# Fitting a nanobody to a DUF1285 protein

How can a binder cover a hydrophobic surface while satisfying the charges around it? The target, a DUF1285 domain-containing protein from Rhodospirillales, poses this problem where helices and strands bring aliphatic and aromatic side chains close to several acids and an arginine. Every structure here, and every gain, loss or tie in affinity, is estimated by computation rather than measured.

Target sequence: MTENLPNLSNLSRGGENNFPGPVGFTPRPGQIVCGDIDMRIDAQGLWHYLGSPIGRMELVKLFATVLRRDEAGDHWLITPAEMCRIRVDDAAFMAIELTTSGHGRDQEISFRTNIDQVFTLSDQHPLRIEIHPQTQEPAPYLALDHGLEAKLARPVFYEMVDLGVAEMVEQAHIYGVWSKGHFFPIGNMEDIEAP

Starting nanobody: QVQLVESGGGLVQAGGSLRLSCAASGSISSSLSIGWYRQAPGKERELVAAILVVGFIDYADSVKGRFTISRDNAKNTVYLQMNSLKPEDTAVYYCNFRRYRRSGSSDGRYSYWGKGTPVTVSS

Folding the sequences together gives this model.
């Protein structure tokens, strides 16, 4: 075995503390809340353990299967034995590739994450765009399963914007994209005219 | 066809400021994006700052907090205010304009580039 790699059967390494569990989750009998562990997903979606990048993608994919984001926005590795909180700097995943099929309102837009998950933009996986208060930059997110999100990498976001169209929605001229028969707003077209 | 003419480049000491201008021969109010890229010798062209179709602004991490992009639609001009300049900002700065894509077009001819304006930041 390589050095200090994390282990799903003993995430806390035998430690435990008096720590509030994930919001919206009830521990099962025998399941412990182990508090914070020294695991971090950075803003590029790279996983770190004990300050060092996890170099094995198969291990990262394994931990991703038990990753959950609770109702308070905290991220947890939840196994039958343990609930351990980790640090996530932005989103747990990055969408690094965009593909399309169909056209017009029959278009389907799918995203591939940095760990090779694939999700289709849809009512189940909608788009959310946040604006940073200091820079007014868009931070676009795709909703995934278990409260998790994938942040669109910059080239992927530009590619999605290029697939967009203007639509009249409830008296507003809105720019957005069609996927799976639904329109996902990106922004109000009138904001182009502001200085 | 839209022509883009950059101006405002030159030689400046580290810590100084420059304001670049990009004058477009046509309206910029319907742009998908308009902004600035730069290319240093021996490096690939990189995004500096862009105003996107709905007014979103995107900055390269290396220039956040130092550079500000803006536009004046009445003059069909986009600006890049560059403050706290560093020697690593030395590059040729290019204006780029992408028109809103029309239905049924797969053509990339709606992307236009200026000829560039050189910026040199001495230490």
């Amino acid at each position: 075995m390589t050095e200090n790699l994390p282990n799903l059967s003993n995430l806390s390494r035998g430690g435990e503390n008096n720590f509030p569990g994930p919001v919206g989750f009830t521990p099962r009998p025998g399941q412990i809340v182990c508090g914070d562990i020294d695991m971090r997903i950075d803003a590029q979606g790279l996983w770190h353990y004990l300050g060092s990048p996890i170099g094995r993608m198969e291990l990262v994919k394994l931990f991703a299967t038990v990753l959950r984001r609770d109702e308070a926005g905290d991220h947890w590795l939840i196994t039958p034995a343990e609930m351990c909180r980790i640090r996530v700097d932005d989103a747990a995943f990055m969408a690094i590739e965009l593909t399309t099929s169909g056209h017009g309102r029959d278009q389907e837009i799918s995203f591939r994450t940095n760990i090779d998950q694939v999700f289709t933009l849809s009512d189940q996986h909608p788009l959310r765009i946040e604006i940073h208060p200091q820079t007014q930059e868009p931070a676009p997110y795709l909703a995934l399963d278990h409260g998790l999100e994938a942040k669109l990498a910059r080239p992927v976001f530009y590619e999605m914007v290029d697939l967009g169209v203007a639509e009249m929605v409830e008296q507003a001229h809105i720019y957005g994209v069609w996927s799976k028969g639904h329109f996902f707003p990106i922004g109000n077209m009138e904001d182009i005219e502001a200085p | 066809q839209v022509q883009l003419v950059e101006s405002g480049g030159g030689l400046v000491q580290a810590g100084g400021s420059l304001r670049l201008s990009c004058a477009a021969s046509g309206s910029i109010s319907s742009s998908l994006s308009i902004g600035w890229y730069r290319q240093a010798p021996g490096k690939e062209r990189e995004l500096v700052a862009a105003i996107l179709v709905v007014g979103f602004i995107d900055y390269a991490d290396s220039v956040k907090g130092r550079f500000t992009i803006s536009r004046d639609n009445a003059k069909n001009t986009v600006y890049l205010q560059m403050n706290s300049l560093k020697p690593e900002d030395t590059a040729v700065y290019y204006c780029n304009f992408r028109r809103y894509r029309r239905s049924g077009s797969s053509d990339g001819r709606y992307s236009y580039w200026g000829k560039g304006t050189p910026v040199t930041v001495s230490s």

Numbering runs sequentially along each chain, without an antibody scheme. Residues named with numbers from 129 upward are the target's, and the rest are the binder's. Each step mutates the template, the best design so far, and is compared with it.

## The Met189 patch and its acidic edge

Step 1. What happens when V54T adds a hydroxyl in CDR2 and Y100I removes a ring in CDR3?

Prediction: Affinity decreases. The binder's Val54 rests on the target's Gly187 and Met189, but threonine keeps only Gly187. Ile100 scarcely reaches Ala166, Tyr175 and Met189, which the tyrosine covers. Either loss could matter, and the template stays.

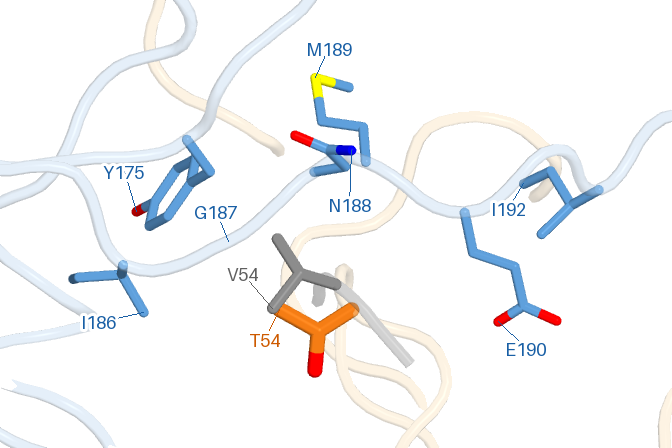
V54T near Gly187 and Met189, with the old side chain gray, the new one orange and target residues blue. Only one of the repeated predictions is pictured each time, with dashes for its possible hydrogen bonds; the discussion ignores those that don't recur across predictions.

Step 2. What follows from L32K in CDR1, V53S in CDR2 and Y100A in CDR3?

Prediction: Affinity decreases sharply, and the variant cannot be placed reliably on the target. In the template, Leu32 meets Val161 and Asp162, while Val53 and Tyr100 share Tyr175 and Met189. Stripping so much hydrophobic surface is a plausible cause, though no single mutation can be blamed.

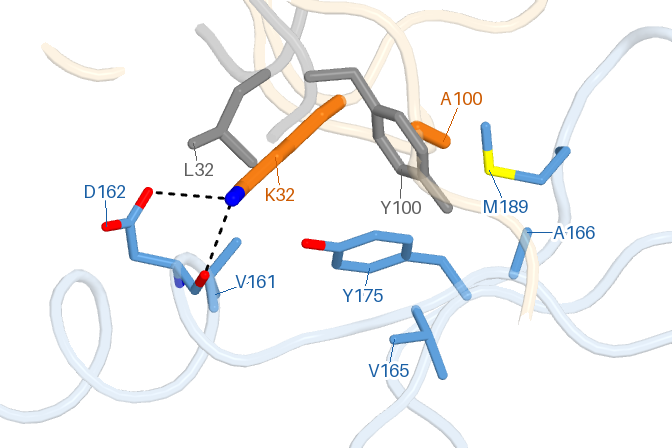
L32K and Y100A beside the target's Val161, Asp162, Tyr175 and Met189.

Step 3. How do the aromatic substitutions L32F, V53Y and Y59F fare?

Prediction: Again there is a large decrease, with no dependable pose. Rings at 32 and 53 may crowd the surface that leucine and valine fit. CDR2's Tyr59 hydrogen-bonds to Glu137 and Arg154 through its backbone, which phenylalanine could also do.

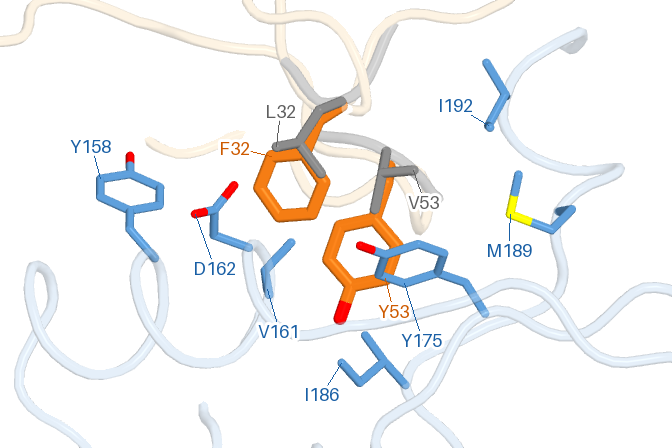
V53Y and L32F laid onto the template's pose, near Val161, Tyr175 and Met189.

Step 4. What does exchanging one positive side chain for another, R98K in CDR3, do?

Prediction: Affinity decreases. Both residues form a salt bridge with the target's Asp162, so the contacts leave the result unexplained. Arginine's broad guanidinium group may engage the carboxylate better.

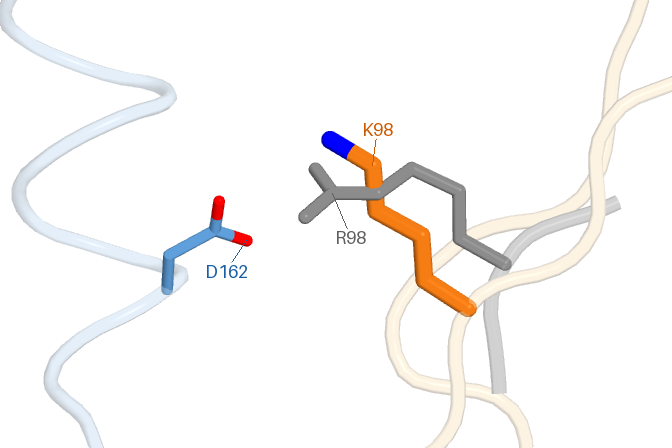
R98K opposite the target's Asp162.

Step 5. What does V54T do alone?

Prediction: It decreases affinity. Thr54 touches Ile186 and Gly187 but lets go of Met189. Threonine is about valine's size, so the cost may lie in desolvating a hydroxyl that finds no partner. The starting design remains the template.

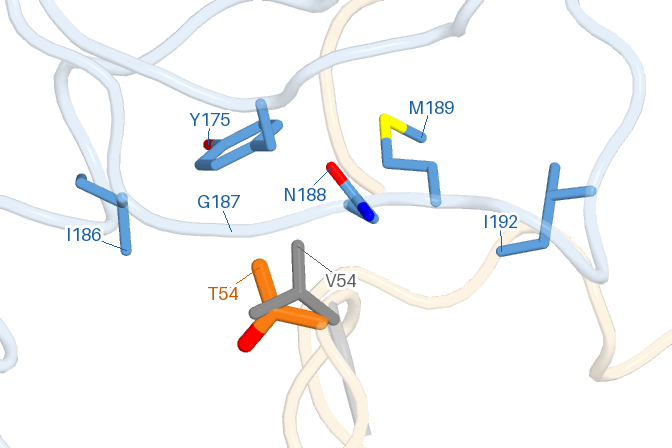
V54T alone, beside Ile186, Gly187 and Met189.

Step 6. What comes of V53I together with S111D in CDR3?

Prediction: A steep decrease follows, and no trustworthy pose emerges. The binder's Val53 lies against Tyr175 and Met189, where an extra carbon may not fit. Ser111 has no lasting target contact, but a new negative charge could disturb its loop or repel this acidic site.

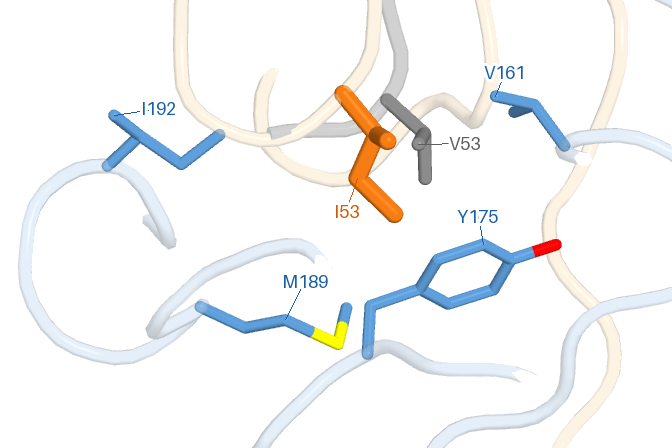
V53I near the target's Val161, Tyr175 and Met189.

## CDR2 and the neighbouring loops

Step 7. What happens when G55Y gives a CDR2 glycine an aromatic side chain?

Prediction: Affinity increases greatly. Gly55 only grazes Ile192, whereas Tyr55 lies against the target's Ala194 and Pro195 and hydrogen-bonds to Gln136 through its backbone. Val53 also gains Ile186 and Gly187, although a few contacts elsewhere lapse. The ring probably fills unused space, and this variant becomes the template.

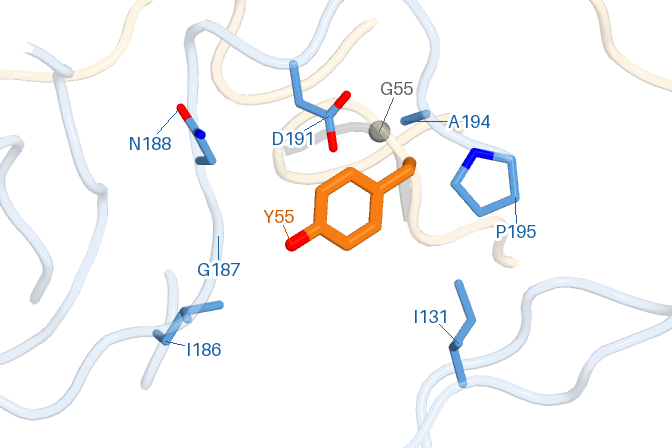
G55Y among the target's Ile131, Ile186, Ala194 and Pro195.

Step 8. How does the combination of L32I, F56M in CDR2 and G104P in CDR3 compare?

Prediction: Affinity increases, and all three mutations carry forward. The pose shifts, with Met56 keeping Ile131 and Pro138 and exchanging Ile129 for Phe157. Ile32 touches Tyr175, as leucine does in the template, and position 104 stays clear of the target. Methionine's flexibility may suit the hydrophobic pocket, and proline may stiffen CDR3, but their contributions cannot be separated.

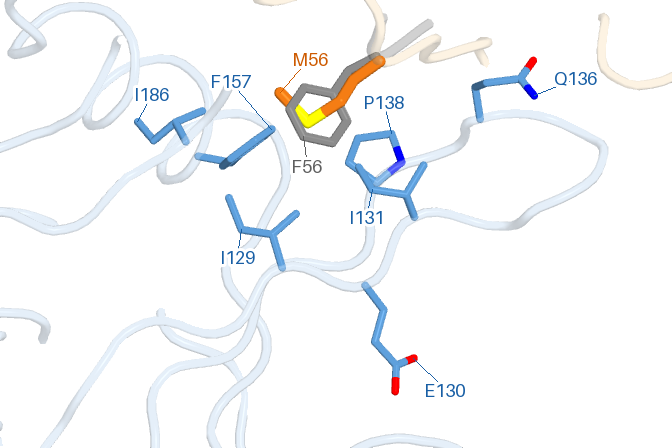
F56M with the target's Ile129, Ile131, Pro138 and Phe157.

Step 9. What is the effect of placing tyrosines in CDR1 and CDR2 with S31Y and D58Y?

Prediction: The decrease in affinity is large. The binder's Asp58 makes a salt bridge with Arg154 and a hydrogen bond with Tyr158. In the shifted pose, Tyr58 merely leans on Arg154. Position 31 hardly touches the target either way, so the lost polar pairing is the likelier cause.

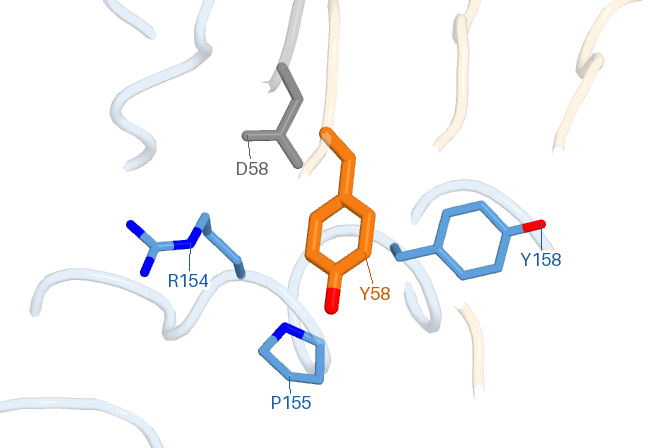
D58Y facing the target's Arg154 and Tyr158.

Step 10. What does R102K change in CDR3?

Prediction: Affinity is essentially unchanged, so the template stays. Arg102 rests on Ile192 and makes backbone-to-backbone hydrogen bonds with Ile192 and Ala194. Lys102 instead bonds to the backbone of Ala166, apparently an even trade.

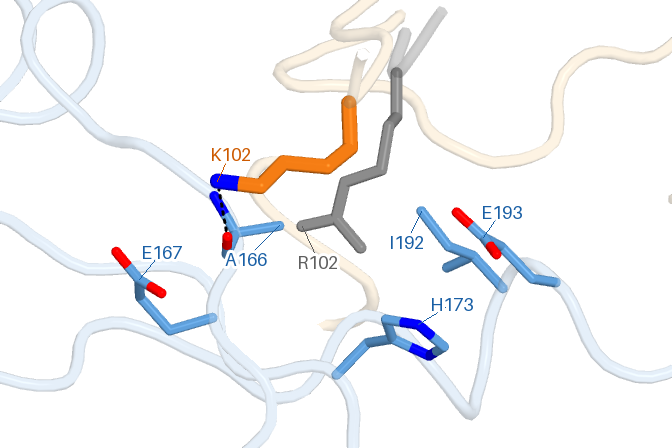
R102K near the target's Ala166 and Ile192.

Step 11. What happens when Y55W enlarges the CDR2 ring?

Prediction: Affinity decreases. In this template Tyr55 only brushes Gln136, Asn188 and Glu190, while tryptophan settles against Ile131. The contacts do not account for the loss, though the bulkier indole may be harder to accommodate.

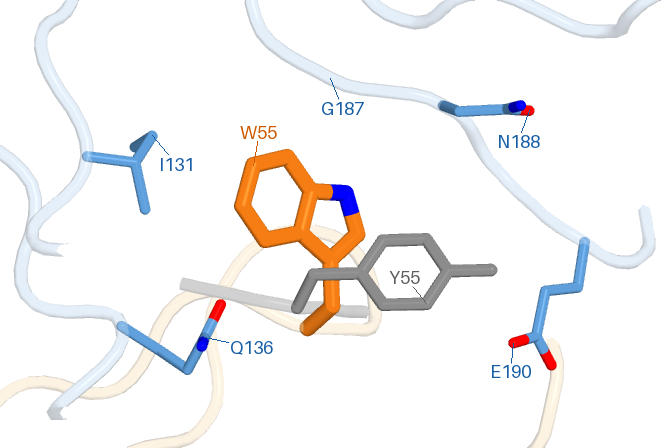
Y55W near the target's Ile131, Gln136, Asn188 and Glu190.

## Around the target's Tyr175 and Tyr158

Step 12. How does the template respond to V54G combined with Y100I?

Prediction: Affinity increases, giving a new template. Gly54 gives up valine's contact with Glu190, and Ile100 keeps Tyr175 and Met189 while shedding tyrosine's wider contacts. The binder shifts, bringing Ile32 onto Val161 and both framework Leu47 and CDR2's Ala50 onto Tyr158. Smaller side chains may let it seat better. Y100I also appears in the decrease at step 1, so its value may depend on its neighbours.

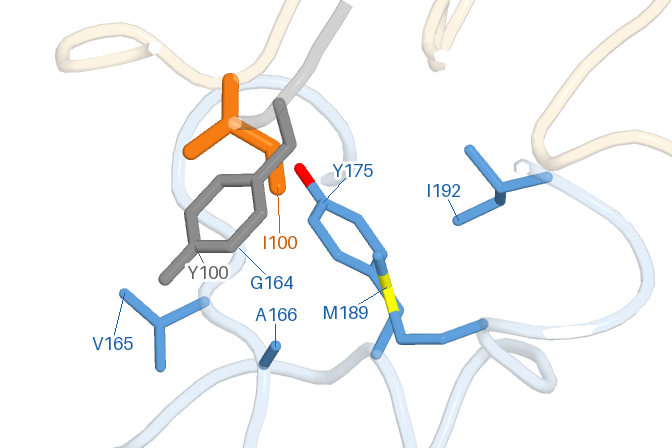
Y100I beside the target's Ala166, Tyr175 and Met189.

Step 13. What does a polar amide do in CDR1, through I32N?

Prediction: It decreases affinity. The binder's Ile32 fits against Val161, Asp162 and Tyr175. Asparagine stays in place and hydrogen-bonds to the latter two, but Leu47 loses Tyr158, and Val53 loses Ile186 and Gly187. The new bonds probably fail to repay the desolvation and lost packing.

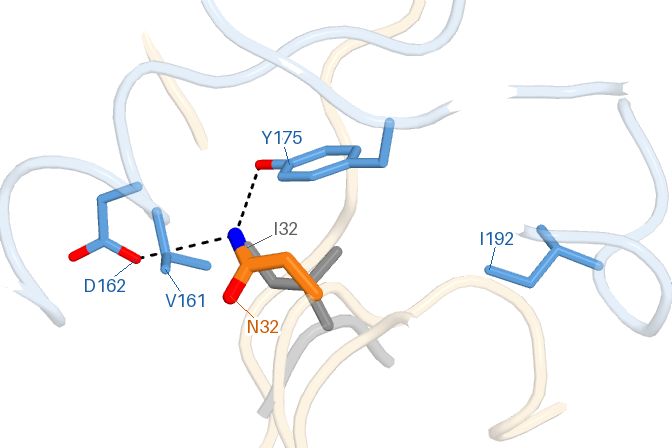
I32N among the target's Val161, Asp162 and Tyr175.

Step 14. What follows when M56F, I57D and Y59D remodel CDR2?

Prediction: Affinity decreases heavily. Phe56 touches Gln136 instead of methionine's hydrophobic pocket, and Asp57 loses isoleucine's backbone pairing with Gln136. Both new aspartates form salt bridges with Arg154, but Asp58 loses its bonds to Arg154 and Tyr158, and Asp57 sits near the negative Glu137. The clustered acids may compete and repel. Phenylalanine occupies the pocket in earlier templates, so its exit may reflect these surroundings.

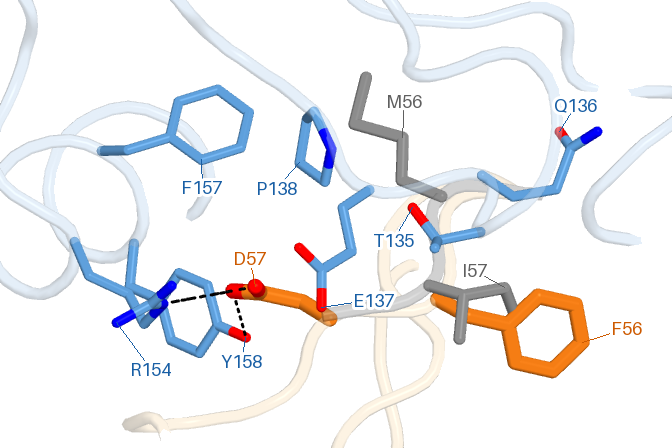
M56F and I57D near Gln136, Glu137, Arg154 and Tyr158.

Step 15. How do I32L, L52F in CDR2 and Y55G behave together?

Prediction: There is a large decrease in affinity, and the pose moves. Leu32 keeps only Tyr175, while Phe52 keeps Tyr158 but loses leucine's contact with Phe157. Gly55 forfeits what tyrosine has in this template, contact with Ile131 and a hydrogen bond to the Ile186 backbone. That fits step 7, although all three mutations may contribute.

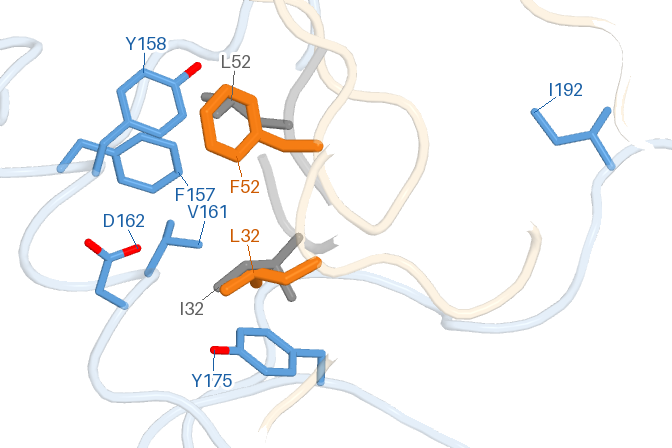
I32L and L52F near Phe157, Tyr158, Val161 and Tyr175.

Step 16. What does I57Y do in CDR2?

Prediction: Affinity holds about level, and the template is kept. Both residues rest on the target's Gln136 and pair with its backbone. That bond needs no particular side chain, which may explain the tolerance.

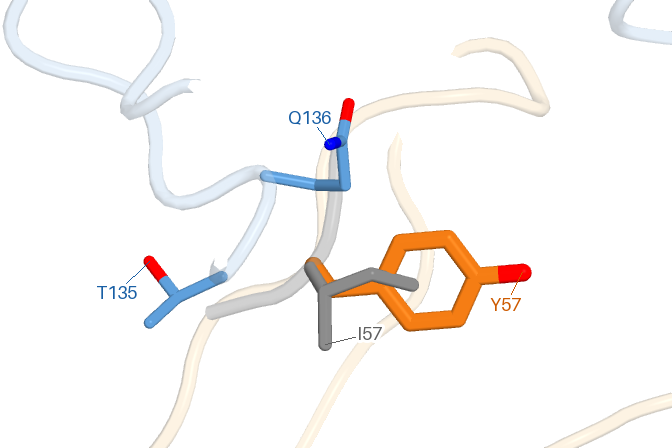
I57Y beside the target's Thr135 and Gln136.

## The whole interface

The best design is the template from step 12, carrying L32I, V54G, G55Y, F56M, Y100I and G104P. Its predicted affinity is far above the starting design's, and its interface is modelled with confidence.

Final nanobody: QVQLVESGGGLVQAGGSLRLSCAASGSISSSISIGWYRQAPGKERELVAAILVGYMIDYADSVKGRFTISRDNAKNTVYLQMNSLKPEDTAVYYCNFRRIRRSPSSDGRYSYWGKGTPVTVSS

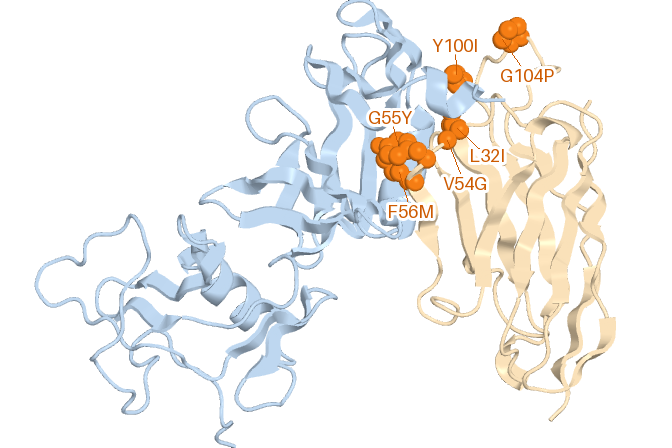
The final complex, with the target pale blue, the binder pale orange and side chains that differ from the start as orange spheres.

The predictions favor a hydrophobic core built mainly on CDR2. Tyrosine at binder position 55 has the clearest support, outperforming both glycine and tryptophan. Met56 fills the pocket of the target's Ile129, Ile131, Pro138 and Phe157, while Leu47, Ala50 and Leu52 cover Tyr158. Compact aliphatic residues, Ile32, Val53 and Ile100, surround Tyr175. Met56, Ile100, Gly54 and Pro104 are supported only in combinations.

At the edge, the models favor aspartate at 58 for the target's Arg154 and Tyr158, arginine at 98 for Asp162, and backbone pairing between position 57 and Gln136. Position 57 accepts isoleucine or tyrosine, and 102 accepts arginine or lysine.

They disfavor asparagine at 32, threonine at 54 and lysine at 98. Combinations that replace Val53 or Asp58, or add acids beside Asp58, also fare poorly. On this target, an added hydrogen bond or salt bridge is not expected to help if it costs hydrophobic fit.